Nanobody design against a DUF3127 domain-containing protein from Bacteroidota

Target sequence: MDIAGKIIQILPEVGGQSAKGPWKKQEFIIETQEQFPKKVCLSNWNDKVVLTQAMIGSDVQASINLESREYNGRWYTEIRVWKMESMASGSSSSQQMPPPPTDIPPLSEETDLDDMPF

Starting nanobody, numbered sequentially along the chain: QVQLQESGGGLVQAGGSLRLSCTASGRIDILFGMGWFRQAPGKDREFVAAIVLIDGGTDNAGSVKGRFTISRDNAKNTVYLQMNSLKPEDTAVYYCAALPGIGLRDEDEYLYWGQGTQVTVSS

All structures and outcomes described here were computed, and no affinity was measured.

Step 1. The first mutation put glutamate in place of the binder's Asp106, a CDR3 residue that formed a salt bridge with the target's Arg69. Predicted binding was about the same, and the starting design was kept. Glu106 preserved the bridge and added some packing on Arg69, suggesting that either acid could reach this partner.

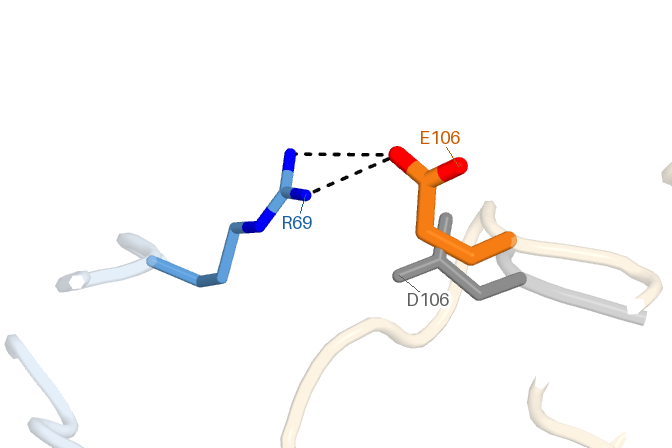
Glutamate in place of Asp106 beside the target's Arg69, with the old side chain in gray, the new one in orange and target residues in blue. These views use one predicted model apiece and draw its polar contacts as dashes; the discussion ignores those that don't recur across predictions.

Step 2. Glutamine went in place of Leu111, which lay against the target's Trp23 from CDR3. The variant scored level with the starting design and was set aside. Gln111 still touched Trp23 and also packed on and hydrogen-bonded to the target's Ser18. The cost of taking a polar group out of water may have offset those bonds.

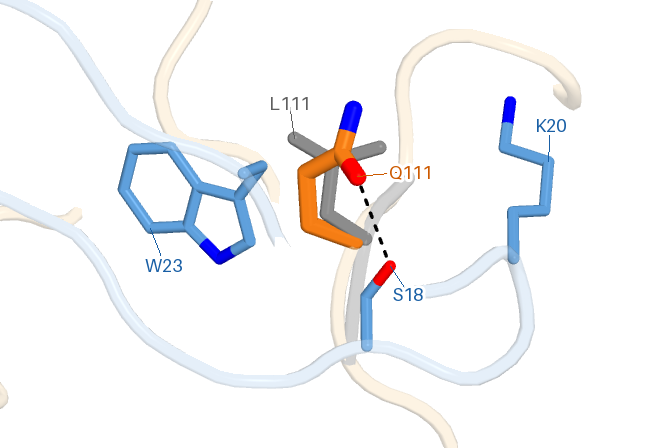
Glutamine in place of Leu111 near the target's Ser18, Lys20 and Trp23, with the old binder overlaid on the new pose.

Step 3. Three CDR3 mutations came together: tyrosine in place of Pro100, tyrosine in place of Ile102 and serine in place of Tyr112. On the target, Pro100 had touched Trp23, Lys25 and Trp45; Ile102 had touched Arg69, Tyr71 and the stretch from Tyr76 to Glu78; and Tyr112 had rested on Trp23. Predicted binding hardly moved, so none was kept. Both new tyrosines retained the backbone hydrogen bonds at their positions, but Tyr100 lost Trp45, Tyr102 lost Arg69 and Ser112 had no stable partner. New contacts elsewhere, including the binder's Gln1 with the target's Gly16 and Gln17, may have compensated.

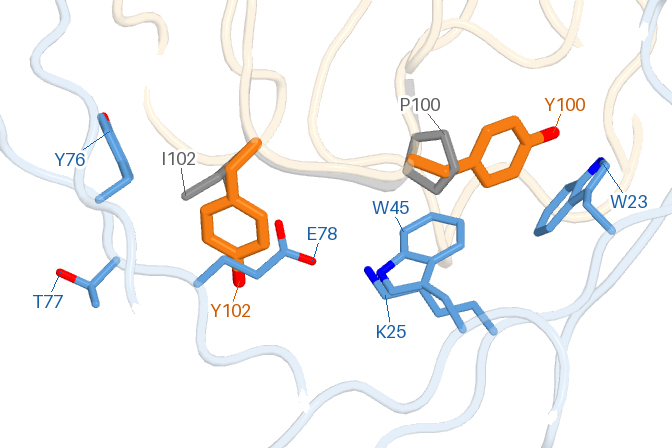
Tyrosines in place of Pro100 and Ile102 among the target's Trp23, Lys25, Trp45, Tyr76, Thr77 and Glu78, with the old binder overlaid on the new pose.

Step 4. Serine was tried in place of Gly101, a CDR3 residue that only grazed the target's Glu78. This was predicted to strengthen binding, and the variant became the best design so far. Ser101 packed on the target's Trp45 and hydrogen-bonded to Glu78 and Arg80. A small hydroxyl side chain, able to donate and accept hydrogen bonds, probably suited the space beside these opposite charges.

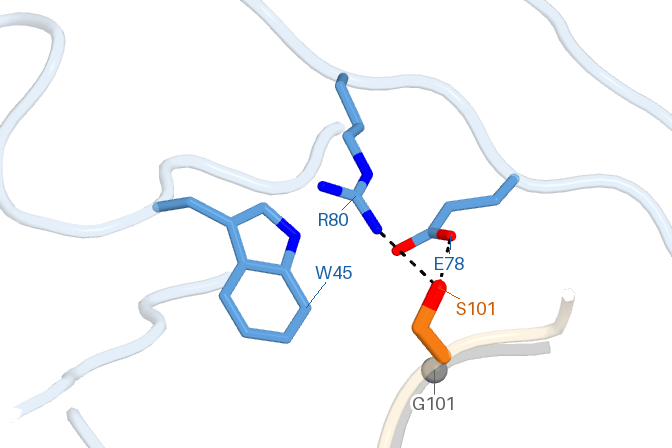
Serine in place of Gly101, with the target's Trp45, Glu78 and Arg80.

Step 5. Leucine went in place of Thr58 in CDR2, with tyrosine in place of Leu104 and leucine in place of Tyr112 in CDR3. Thr58 had hydrogen-bonded to the target's Asn72, Leu104 had packing and a backbone hydrogen bond with its Tyr71, and Tyr112 now only brushed its Gly15 to Gln17. The combination scored below the best design so far and was dropped. Leu112 reached Trp23 and Tyr104 lay against Arg69 and Tyr71, but the hydrogen bonds at 58 and 104 disappeared. So did the salt bridges from the binder's Asp106 and Glu109 to the target's Arg69 and Arg80. These polar losses may explain the decline, though no single mutation could be blamed.

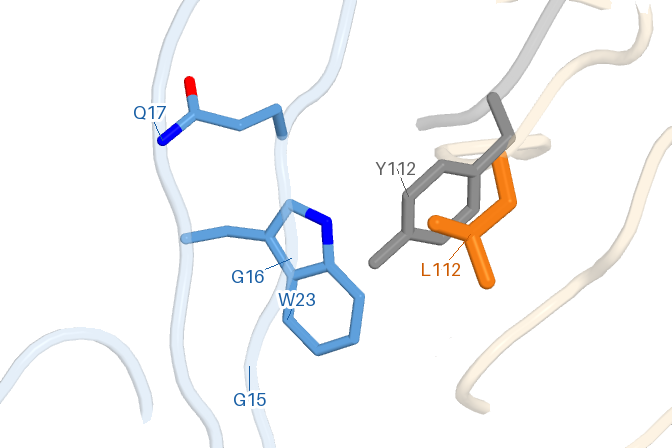
Leucine in place of Tyr112, with the target's Gly15, Gly16, Gln17 and Trp23.

Step 6. Arginine was introduced in place of Gly103, which made only glancing contact from CDR3 with the target's Arg69 and Tyr71. The mutation was predicted to boost binding and was carried forward with Ser101. Arg103 formed a salt bridge with the target's Glu67 and packed along Glu67, Arg69 and Arg80. The new charge pair and packing apparently outweighed any repulsion from those neighboring arginines.

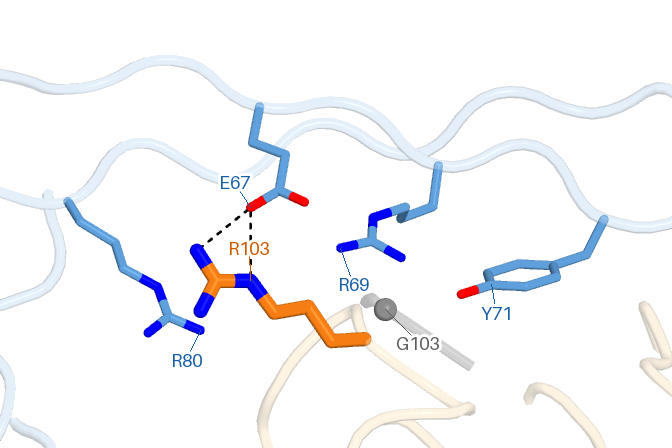
Arginine in place of Gly103, with the target's Glu67, Arg69, Tyr71 and Arg80.

Step 7. Phenylalanine went in place of Val52, a CDR2 residue nestled against the target's Tyr71 and Tyr76. The predicted effect was to weaken binding sharply, and valine stayed. Phe52 touched the same tyrosines, while the binder's Phe32 lost its contact with Tyr76. The larger ring probably crowded a site that valine already filled well.

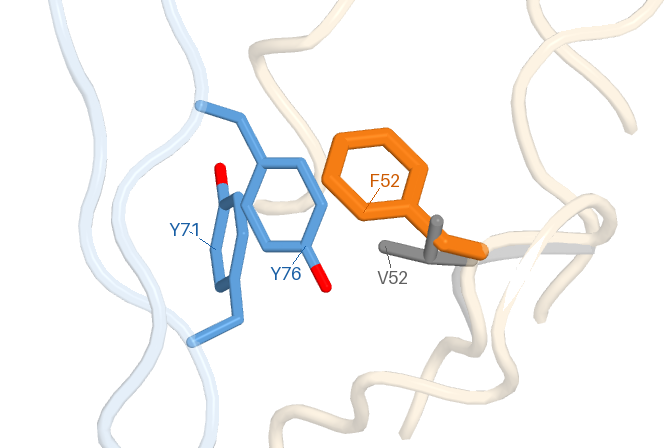
Phenylalanine in place of Val52, with the target's Tyr71 and Tyr76.

Step 8. Tyrosine was tried in place of Asp55 in CDR2. The aspartate had packed on the target's Arg74 and Tyr76, with a salt bridge to the first and a hydrogen bond to the second. The variant scored on a par with the best design so far and was not adopted. Tyr55 lay against both residues and hydrogen-bonded to Arg74, so its ring and hydroxyl may have made up for the missing charge.

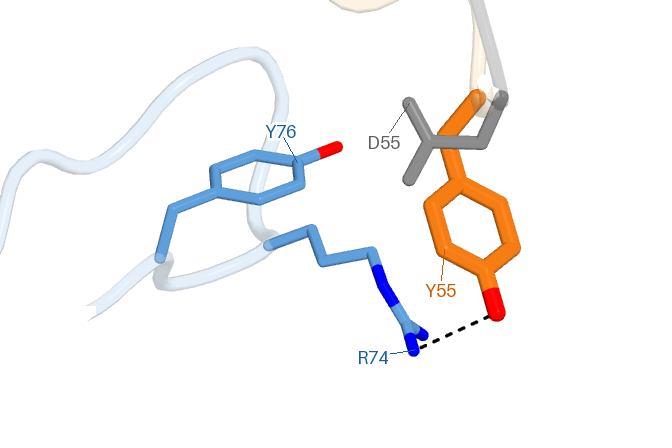
Tyrosine in place of Asp55, with the target's Arg74 and Tyr76.

Step 9. Valine went in place of Gly57, which sat in CDR2 just within reach of the target's Tyr71, Asn72 and Tyr76. No real change in binding was predicted, and glycine remained. Val57 packed on Tyr71 and Arg74, but the binder's Val52 lost Tyr71, so one contact seemed to have been traded for another.

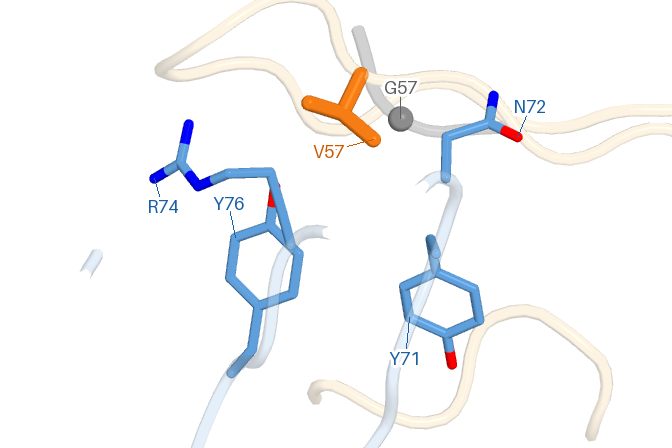
Valine in place of Gly57, with the target's Tyr71, Asn72, Arg74 and Tyr76.

Step 10. Leucine was put in place of Pro100, which by then held only the target's Lys25, through packing and a backbone hydrogen bond. This variant scored above the best design so far and replaced it. Leu100 kept the hold on Lys25 and reached the target's Trp23 and Trp45. The binder's Leu111 also gained Trp45 and Tyr112 regained Trp23, although Ser101 lost Trp45. Leucine's particular shape probably helped CDR3 settle against the tryptophans.

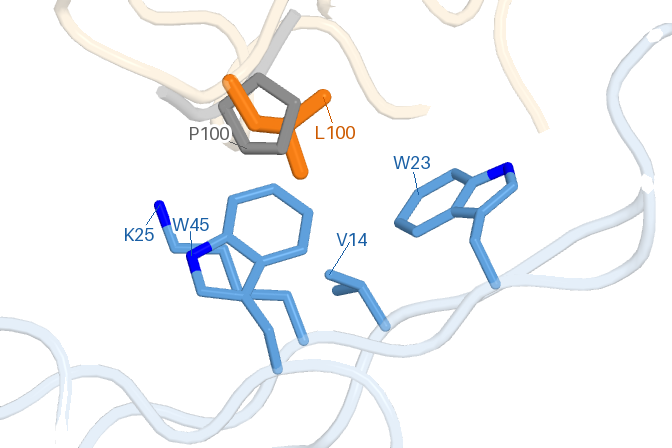
Leucine in place of Pro100, with the target's Val14, Trp23, Lys25 and Trp45.

Step 11. This step combined alanine in place of Gly57, glutamate in place of Asp106 and histidine in place of Leu111. Gly57 still only skimmed the target near Tyr71, Asp106 no longer had a steady partner, and Leu111 lay on the target's Trp23 and Trp45. Together the mutations were predicted to strengthen binding, and all three were carried forward. Ala57 packed on Tyr71, Glu106 restored the salt bridge to the target's Arg69, and His111 stayed against both tryptophans. Glutamate had made no difference alone in step 1, but its extra reach may have mattered once aspartate had lost the bridge. The credit could not be divided among the three.

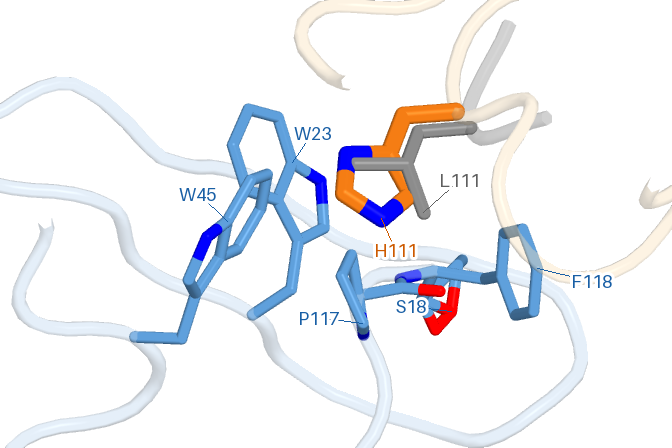
Histidine in place of Leu111, with the target's Ser18, Trp23, Trp45, Pro117 and Phe118.

Step 12. Tyrosine went in place of Phe32 in CDR1, with glutamine in place of Arg103 and leucine in place of Asp108 in CDR3. Phe32 had rested on the target's Tyr76, while Arg103 and Asp108 had formed salt bridges with its Glu67 and Lys20, respectively. The set was predicted to diminish binding greatly and was discarded. Tyr32 stayed on Tyr76, Gln103 hydrogen-bonded to Glu67 and Arg69, and Leu108 touched Lys20. Both salt bridges were gone, however, as was the one from the binder's Glu106 to Arg69. Lost charge pairing was a likely cause, though the added hydroxyl at 32 could also have contributed.

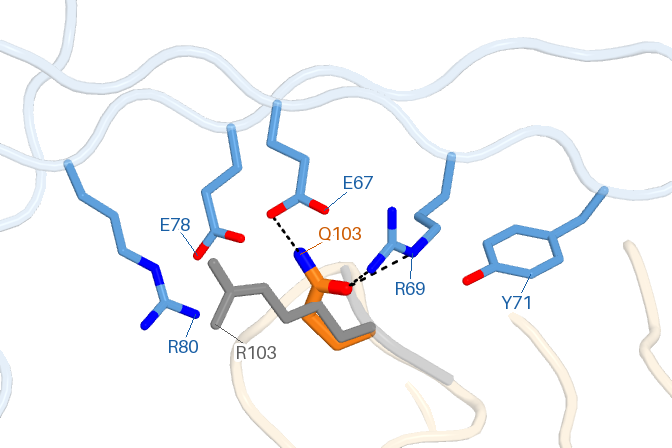
Glutamine in place of Arg103, with the target's Glu67, Arg69, Tyr71, Glu78 and Arg80.

Step 13. Leucine went in place of Asp59 in CDR2, with aspartate in place of Tyr110 and tryptophan in place of Tyr112 in CDR3. Asp59 had packed on the target's Tyr71 and Tyr112 on its Trp23, while Tyr110 had no lasting contact. The variant scored far below the best design so far and was not kept. Leu59 still met Tyr71, and Trp112 extended from Trp23 to the target's Val14 and Gly15. Asp110 lay against Trp23 and Trp45, where shielding a charge from water could be costly. CDR2 also loosened, losing Ala57's packing on Tyr71 and Thr58's backbone bond to the target's Asn72. Either effect might have outweighed the added contacts.

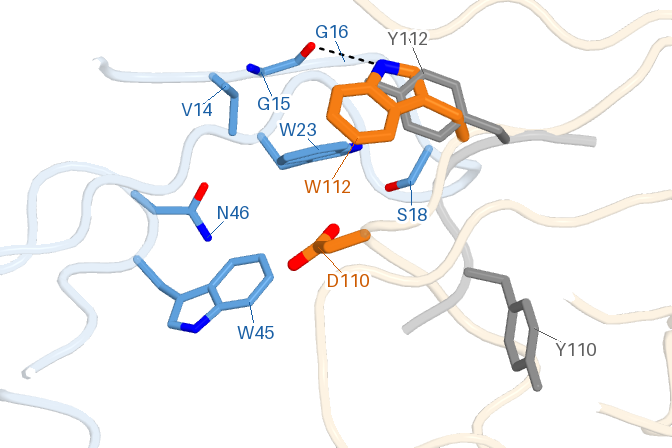
Tryptophan in place of Tyr112 and aspartate in place of Tyr110, with target residues including Val14, Gly15, Trp23 and Trp45.

Step 14. Isoleucine was tried in place of Thr58, whose backbone and side chain both hydrogen-bonded to the target's Asn72. Predicted binding was essentially unchanged, and threonine was retained. Ile58 kept only the backbone bond, which suggested that the hydroxyl contributed little. Leucine here had lost even that bond in step 5, though in the company of other mutations.

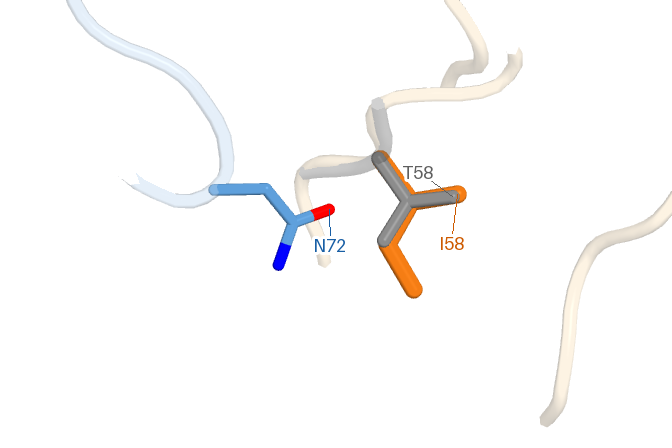
Isoleucine in place of Thr58, with the target's Asn72.

Step 15. Isoleucine went in place of Leu100, which packed on the target's Trp23 and Lys25 and made a backbone hydrogen bond to Lys25. The mutation was predicted to weaken binding severely, so leucine stayed. Ile100 kept all of these contacts and also touched the target's Trp45, so the contacts did not explain the result. Branching nearer the backbone may have strained the loop.

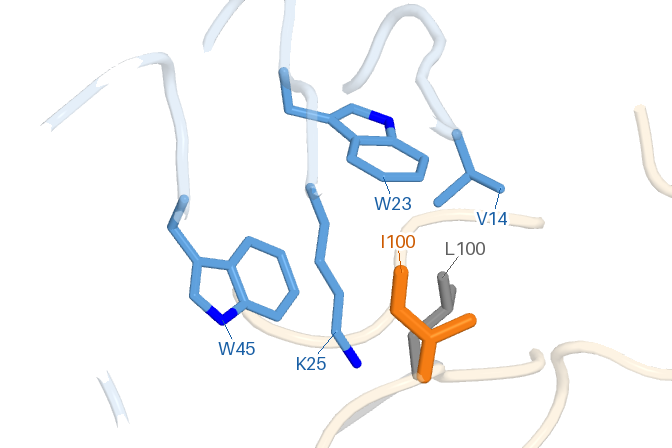
Isoleucine in place of Leu100, with the target's Val14, Trp23, Lys25 and Trp45.

The best design overall came from step 11 and carried Ala57, Leu100, Ser101, Arg103, Glu106 and His111. It scored far above the starting design, with a confidently predicted interface.

Final sequence: QVQLQESGGGLVQAGGSLRLSCTASGRIDILFGMGWFRQAPGKDREFVAAIVLIDGATDNAGSVKGRFTISRDNAKNTVYLQMNSLKPEDTAVYYCAALLSIRLREEDEYHYWGQGTQVTVSS

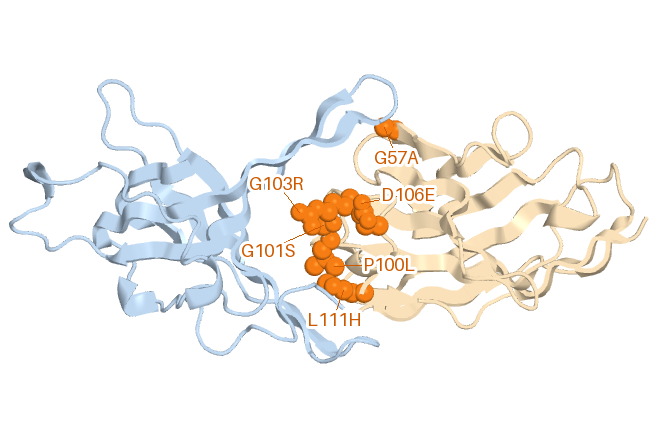
The final complex, with the target in pale blue, the binder in pale orange and the side chains that differ from the start as orange spheres.

Against this target, the predictions favored a CDR3 that combined shaped packing with complementary charges. Leucine at binder position 100, with His111 and Tyr112, covered the target's Trp23 and Trp45 patch. Serine was preferred to glycine at 101, although its early contacts did not persist in the final model. The binder's Ile102 lay across the target's Arg69 and Tyr76 to Glu78, and the backbones of 102 and 104 bonded to Tyr71. The favored charges were arginine at 103 for the target's Glu67, and acids at 106, 108 and 109 for its Arg69, Lys20 and Arg80.

Around the target's Tyr71 and Tyr76, the predictions favored the binder's Phe32 beside a compact Val52, with alanine fitting at 57. Position 55 accepted aspartate or tyrosine, and 58 accepted threonine or isoleucine, both with a backbone bond to the target's Asn72. They disfavored phenylalanine at 52, isoleucine at 100, and combinations that broke several salt bridges or set an acid against the tryptophans while loosening CDR2.